Q: A tryptophan on a strand stands out in this mostly helical site. The target is a plasmid stabilization system protein from Pseudomonadota, and the binder is a nanobody.

Target: MRQIVWSQDALSEFNDIVAYIARDKLTAALKVADRIEEAISSLAAMPTGRRGRVAGTYEKVVSGLPYIIAYTLEPTPAGEEILAVLRIIHGARDWKEG

Starting nanobody: QVQLVESGGGLVQAGGSLRLSCAASRYPGSLFFIAWFRRAPGKEREFVAAIRNSDDSTYYADSVKGRFTISRDHAKNTVSLQMNSLRPEDTAVYYCAIALQTDVGSSSFEVLYWGQGTRVTVSA

The two are predicted to dock like this:
């Protein structure tokens, strides 16, 4: 499983999402945080995202939620691969599934 | 529902020790911290210490470093603040909180949820 590294932008966006939801209901915010973290862990194990809007990046929709994880796979100096989380992007205002 | 319950506050003489405890009904995910803040009379709440849920990394305010120790009991889902070498200026209401770190690796936190607080009084 790849090491996960968070950019400051992604951390700030994650925090903004969680804090916004927590104003209304803390338990809902914690569940959304869990879902985003689980999606990132899954990508670190098996990077199944699609090519992103920025060349050299990938994107993955968090299933059932209006969030997109933008990431890269980067080599370390030791030759290992890391998953670098670049952004957590809000999708459309309304969640759309089927 | 999420609840944070502080305990262990009281009256102690300067130079003494107290151990505060925070029980959480649900611990948040790996990026969250359990933190202690305090509010002295007439002052704003200030950061004291925090521990990350995932790896038990700790952060301390300079004013308490070396005197206070934050720790986590994974079996009991509690976070403790061991306060040694207490001074009258440590007198405050101490709050347990669920928080997010605002800058990577910093002692800067945004609080999502506050406990009710427990009073600590340090007499000269």

How do they meet?

A: The structures and outcomes here are model predictions, and real binding may differ. With each chain numbered sequentially, that tryptophan is the target's Trp6. In the binder's CDR1 loop, Leu31 rests against it, while Phe32 covers target Val18, Leu30 and Ala33. The CDR3 backbone hydrogen-bonds to target Gln8 and Asn15. Each variant mutates the template, meaning the best nanobody so far.

Q: What does G29L do? This CDR1 glycine only grazes target Asp34 and Glu37.

A: It is expected to hurt. The variant cannot be placed confidently on the target, so its contacts are unknown. The loop may need glycine's small size or flexibility.

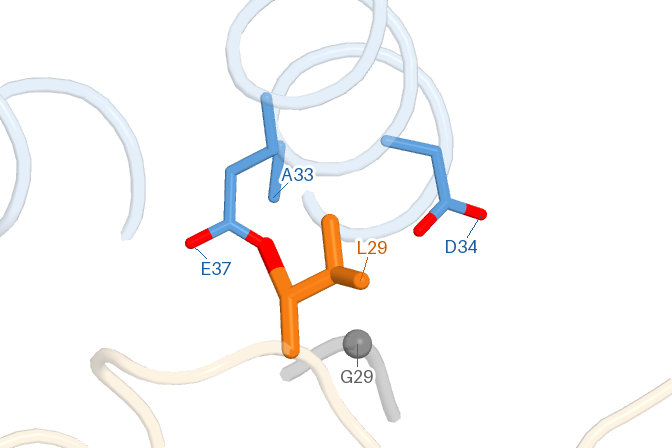
G29L near target Ala33, Asp34 and Glu37, with the old residue gray, the new orange and the target's residues blue. Only one of the repeated predictions is pictured each time, with dashes for its possible hydrogen bonds; the text counts only contacts that most of the models share.

Q: And E110R, where the CDR3 glutamate just brushes target Ala19?

A: That is predicted to boost binding greatly, and it becomes the template. Arg110 forms a salt bridge with target Asp16, hydrogen-bonds to the backbone of Asn15 and lies against Ala19. Reversing the charge near an aspartate probably turns repulsion into attraction.

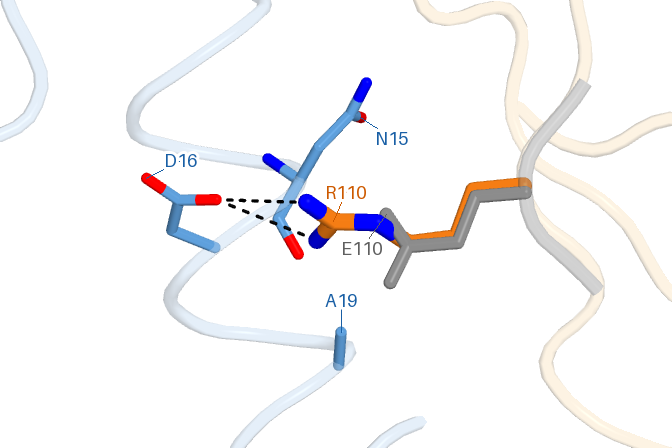
E110R with target Asn15, Asp16 and Ala19.

Q: Gln101 in CDR3 makes a backbone hydrogen bond to target Asn15. What about Q101Y?

A: It is expected to hurt badly. Tyr101 keeps that bond, and binder Arg26 gains contact with target Leu30, so the contacts do not explain the loss.

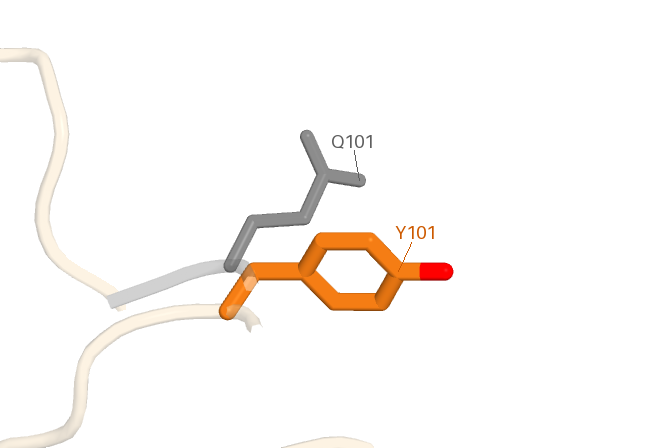
Q101Y, with no target residue close enough to be drawn.

Q: How does L31Y fare, given that the leucine sits against target Trp6 and Phe14?

A: It is predicted to diminish binding sharply. Tyr31 retains both partners and touches target Glu37, against which binder Ser30 also settles. A bulky ring with a hydroxyl may fit this largely hydrophobic spot poorly, despite the added contact.

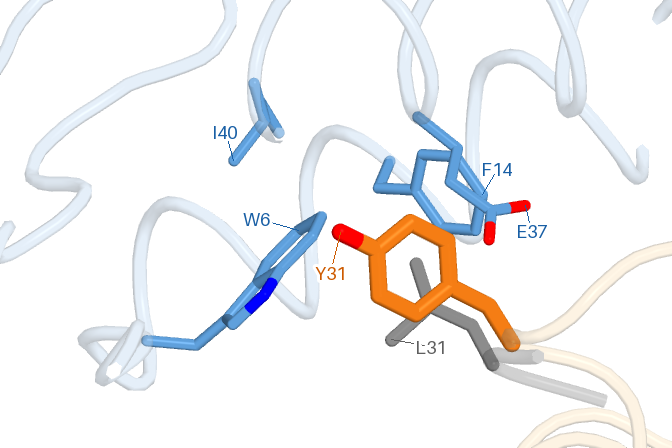
L31Y with target Trp6, Phe14, Glu37 and Ile40.

Q: Next door, binder Ser30 hydrogen-bonds to target Glu37 through both backbone and side chain. What happens with S30K?

A: This is expected to help, and Lys30 joins Arg110 in the template. Both hydrogen bonds go, and the lysine lies against Glu37 instead. A positive charge near that acid may be favorable, although no salt bridge appears.

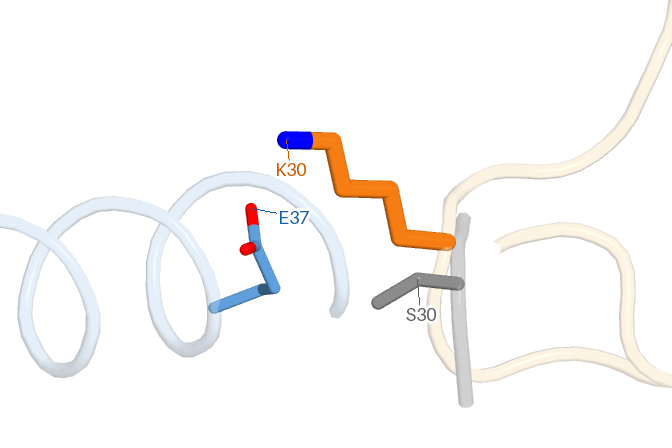
S30K beside target Glu37.

Q: Consider L31F+D103L. Leu31 now touches target Trp6, Phe14 and Glu37, while Asp103 in CDR3 skims Gln8 and Leu11.

A: The pair is predicted to diminish binding. Phe31 keeps the leucine's partners and also reaches target Ile40, while Leu103 stays peripheral. The ring could be too bulky, as tyrosine may be, but the two mutations' effects cannot be separated.

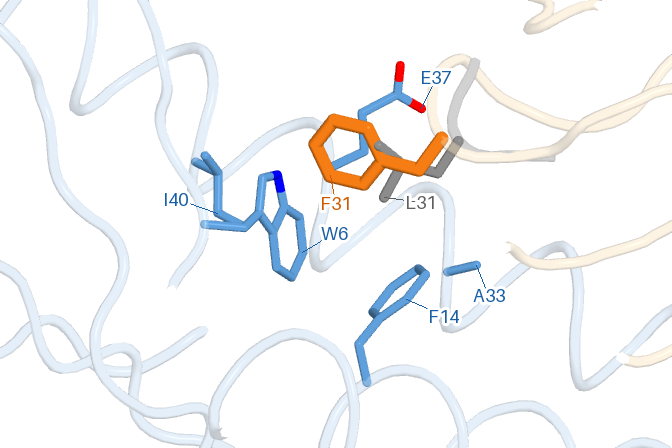
L31F with target Trp6, Phe14, Ala33, Glu37 and Ile40.

Q: What about L100D? This CDR3 leucine lies across target Phe14, Asn15 and Val18.

A: It is expected to hurt severely. No reliable arrangement of the complex emerges. Aspartate is costly to strip of water, so it is probably a poor replacement for leucine over a mostly nonpolar patch.

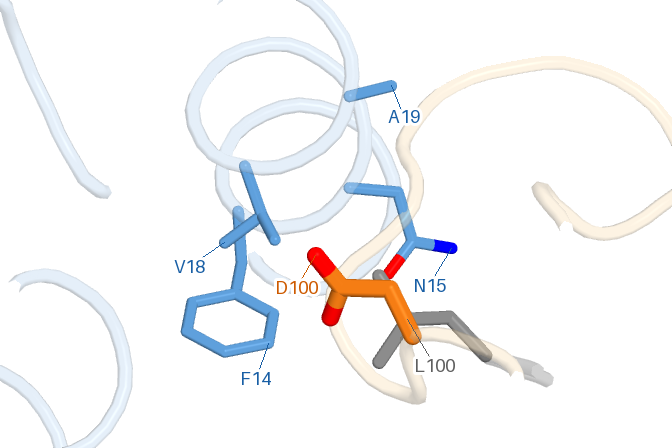
L100D laid onto the template's pose, with target Phe14, Asn15, Val18 and Ala19.

Q: F32I+Q101I changes the ring covering target Val18, Leu30 and Ala33, along with the glutamine bonded to Asn15. What follows?

A: Predicted binding is about the same, so the template stays. Ile32 keeps only target Leu30, and Ile101 preserves the backbone bond. Binder Tyr27 and Leu112 pick up target Leu30 and Ala22 respectively, while binder Lys30 leaves Glu37 and Val104 leaves Leu11. These gains and losses may offset one another.

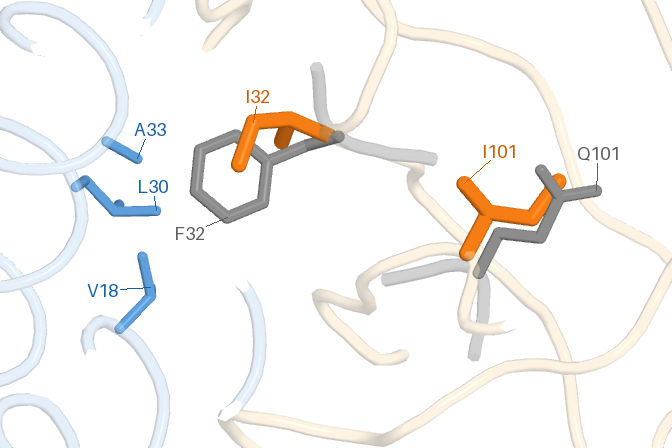
F32I+Q101I with target Val18, Leu30 and Ala33.

Q: And D103R+V104I? Asp103 hardly reaches target Gln8 and Leu11, whereas Val104 rests on both and makes a backbone hydrogen bond to Gln8.

A: Together they are predicted to boost binding, and both enter the template. Ile104 keeps the bond and now lies against target Ser7 and Gln8, while Arg103 remains at the margin. The larger branched side chain may fit better, or the charge reversal may suit a site with several acids. Neither mutation can take the credit alone.

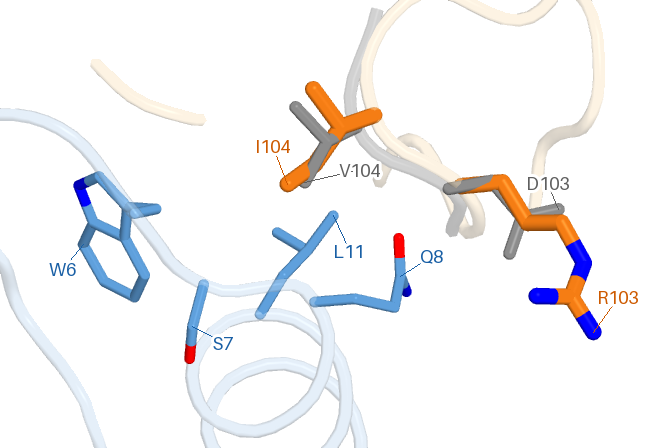
D103R+V104I with target Trp6, Ser7, Gln8 and Leu11.

Q: What does G29N+L100Y do? In this template Gly29 grazes target Asp34, and Leu100 touches Asn15 and Val18.

A: It is expected to hurt a great deal. Asn29 hydrogen-bonds to target Glu37, but Tyr100 loses Val18. Among other shifts, binder Arg110 loses its salt bridge to target Asp16. The larger residues may push the loops out of position, costing more than the new bond supplies.

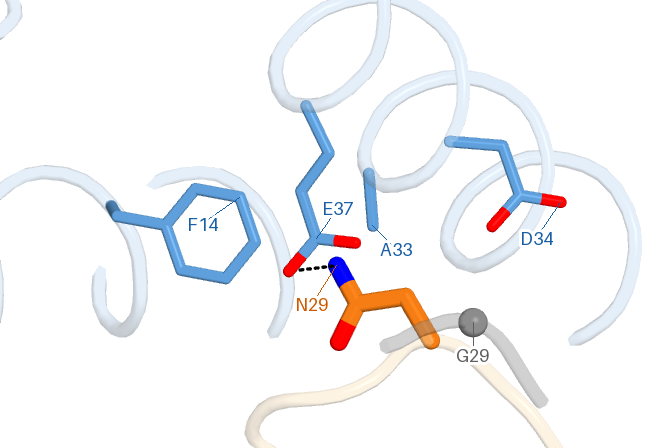
G29N with target Phe14, Ala33, Asp34 and Glu37.

Q: I98E+R103L alters two CDR3 residues with only faint contacts, Ile98 to target Leu26 and Arg103 to Gln8 and Leu11. Does it matter?

A: The combination is predicted to diminish binding greatly, and it yields no trustworthy placement. Both mutations make the binder more negative, which may be unwelcome here. Ile98 might also support the loop's shape.

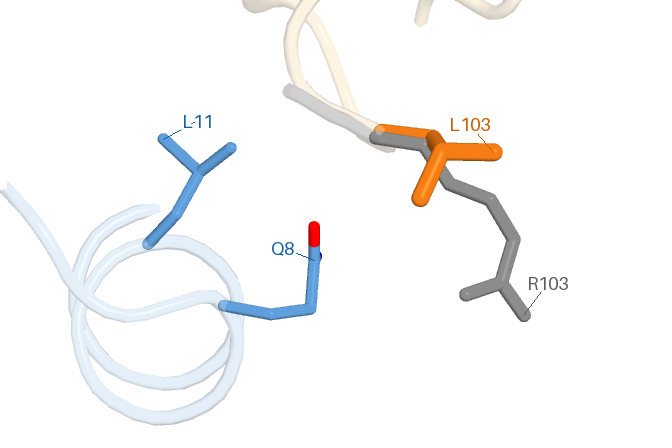
R103L laid onto the template's pose, with target Gln8 and Leu11.

Q: What about R103H alone, at that same edge near target Gln8 and Leu11?

A: Binding is expected to be essentially unchanged, and the template keeps arginine. Histidine likewise makes only glancing contact. Since it is usually neutral, a full positive charge seems unnecessary at this position.

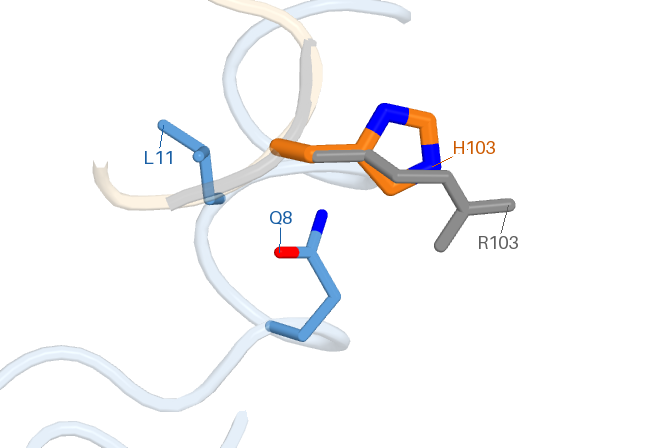
R103H with target Gln8 and Leu11.

Q: How about G29M+Q101S, replacing the glycine near target Asp34 and the glutamine whose backbone bonds to Asn15?

A: This pair is predicted to diminish binding steeply. Met29 spreads over target Leu30, Ala33 and Asp34, and Ser101 keeps the bond. CDR3 gains some contact, but binder Arg26 loses its salt bridge to target Asp34, and Phe32 comes away from Val18. Methionine may crowd its CDR1 neighbors, though serine could contribute too.

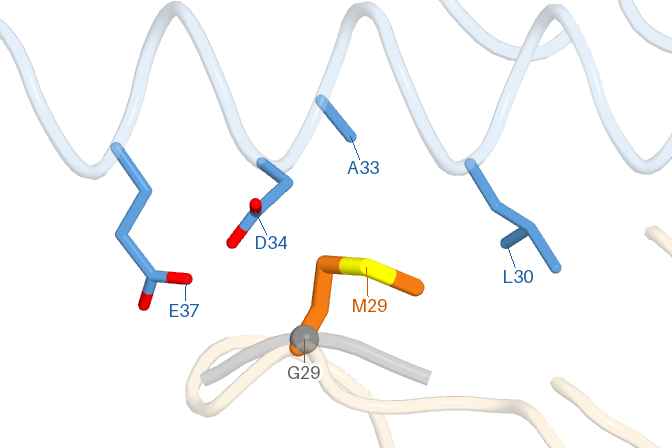
G29M with target Leu30, Ala33, Asp34 and Glu37.

Q: In L31K+L100N, the first leucine touches target Trp6, Phe14 and Glu37, and the second Asn15 and Val18. What is the outcome?

A: The mutations are expected to hurt. Lys31 keeps those neighbors and adds a backbone hydrogen bond to Glu37, while Asn100 hydrogen-bonds to Asn15 but gives up Val18, which binder Leu112 now touches. The polar bonds probably fail to repay the lost hydrophobic burial.

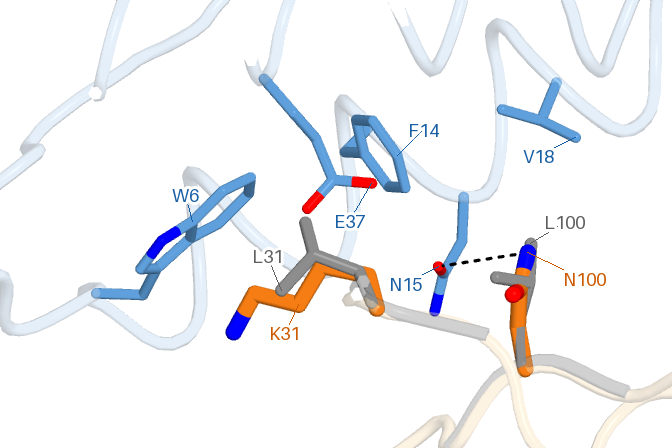
L31K+L100N with target Trp6, Phe14, Asn15, Val18 and Glu37.

Q: And L31A+R103S, changing that same leucine by target Trp6 and the arginine skirting Gln8 and Leu11?

A: It is predicted to diminish binding by a wide margin. Ala31 still meets target Phe14 and Glu37 but falls short of Trp6, and binder Arg26 loses its salt bridge. Ser103 remains peripheral. Uncovering the tryptophan is a plausible cause, though the alanine is not assessed alone.

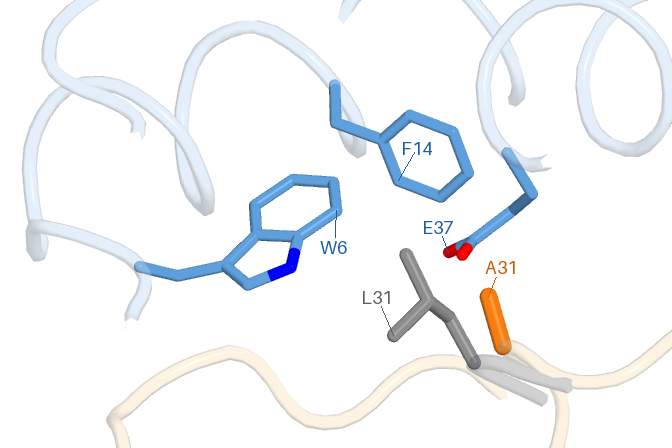
L31A with target Trp6, Phe14 and Glu37.

Q: What of L100D+Q101I? Leu100 rests on target Asn15 and Val18, and Gln101 has its backbone bond to Asn15.

A: It is expected to hurt heavily, with no dependable structure for the complex. L100D behaves the same way alone, so the aspartate is the likelier cause.

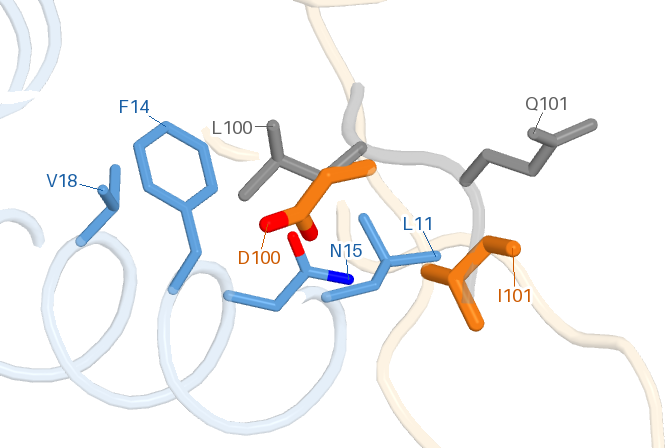
L100D+Q101I laid onto the template's pose, with target Leu11, Phe14, Asn15 and Val18.

Q: Which variant comes out best overall?

A: The one carrying S30K+D103R+V104I+E110R. Its interface is modelled with confidence, and together these mutations are predicted to boost binding greatly over the start.

Its sequence: QVQLVESGGGLVQAGGSLRLSCAASRYPGKLFFIAWFRRAPGKEREFVAAIRNSDDSTYYADSVKGRFTISRDHAKNTVSLQMNSLRPEDTAVYYCAIALQTRIGSSSFRVLYWGQGTRVTVSA

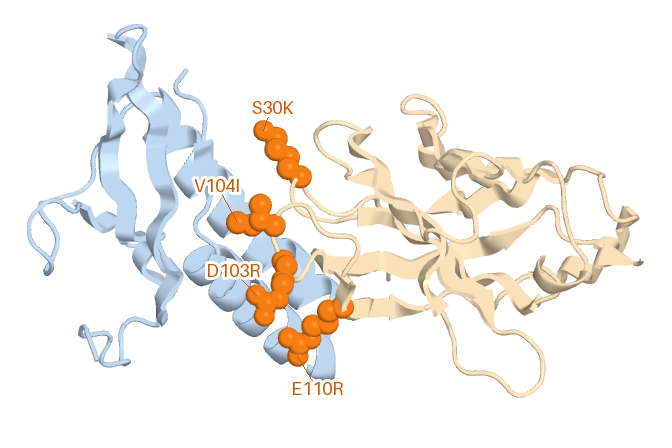
The whole final complex, with the target pale blue, the binder pale orange and side chains that differ from the start as orange spheres.

Q: So what does this target want from a binder?

A: The predictions favor a hydrophobic center of well-matched size. Binder Leu31 covers target Trp6 and Phe14, and binder Leu100 covers Asn15 and Val18. Every variant replacing either leucine ranks lower, though many carry a second mutation. Binder Phe32 extends this center over target Val18, Leu30 and Ala33, with isoleucine tolerated there alongside Q101I. Further out, binder Val2 and Tyr113 meet target Leu26, and Leu112 meets Ala19.

The CDR3 backbone at positions 101, 102 and 104 bonds to target Asn15 and Gln8, with a branched nonpolar side chain at 104. Around the edge, the predictions favor positive charges facing the target's acids, above all Arg110 at Asp16, accompanied by Arg26 at Asp34. Lysine is preferred to serine at binder position 30, though it has no clear contact in the final complex, and position 103 accepts arginine or histidine.

They disfavor aspartate at binder position 100, tyrosine at 31 or 101, and probably both added negative charge and larger residues in place of Gly29. An extra contact is a poor guide when it comes at the expense of the leucines or the salt bridges.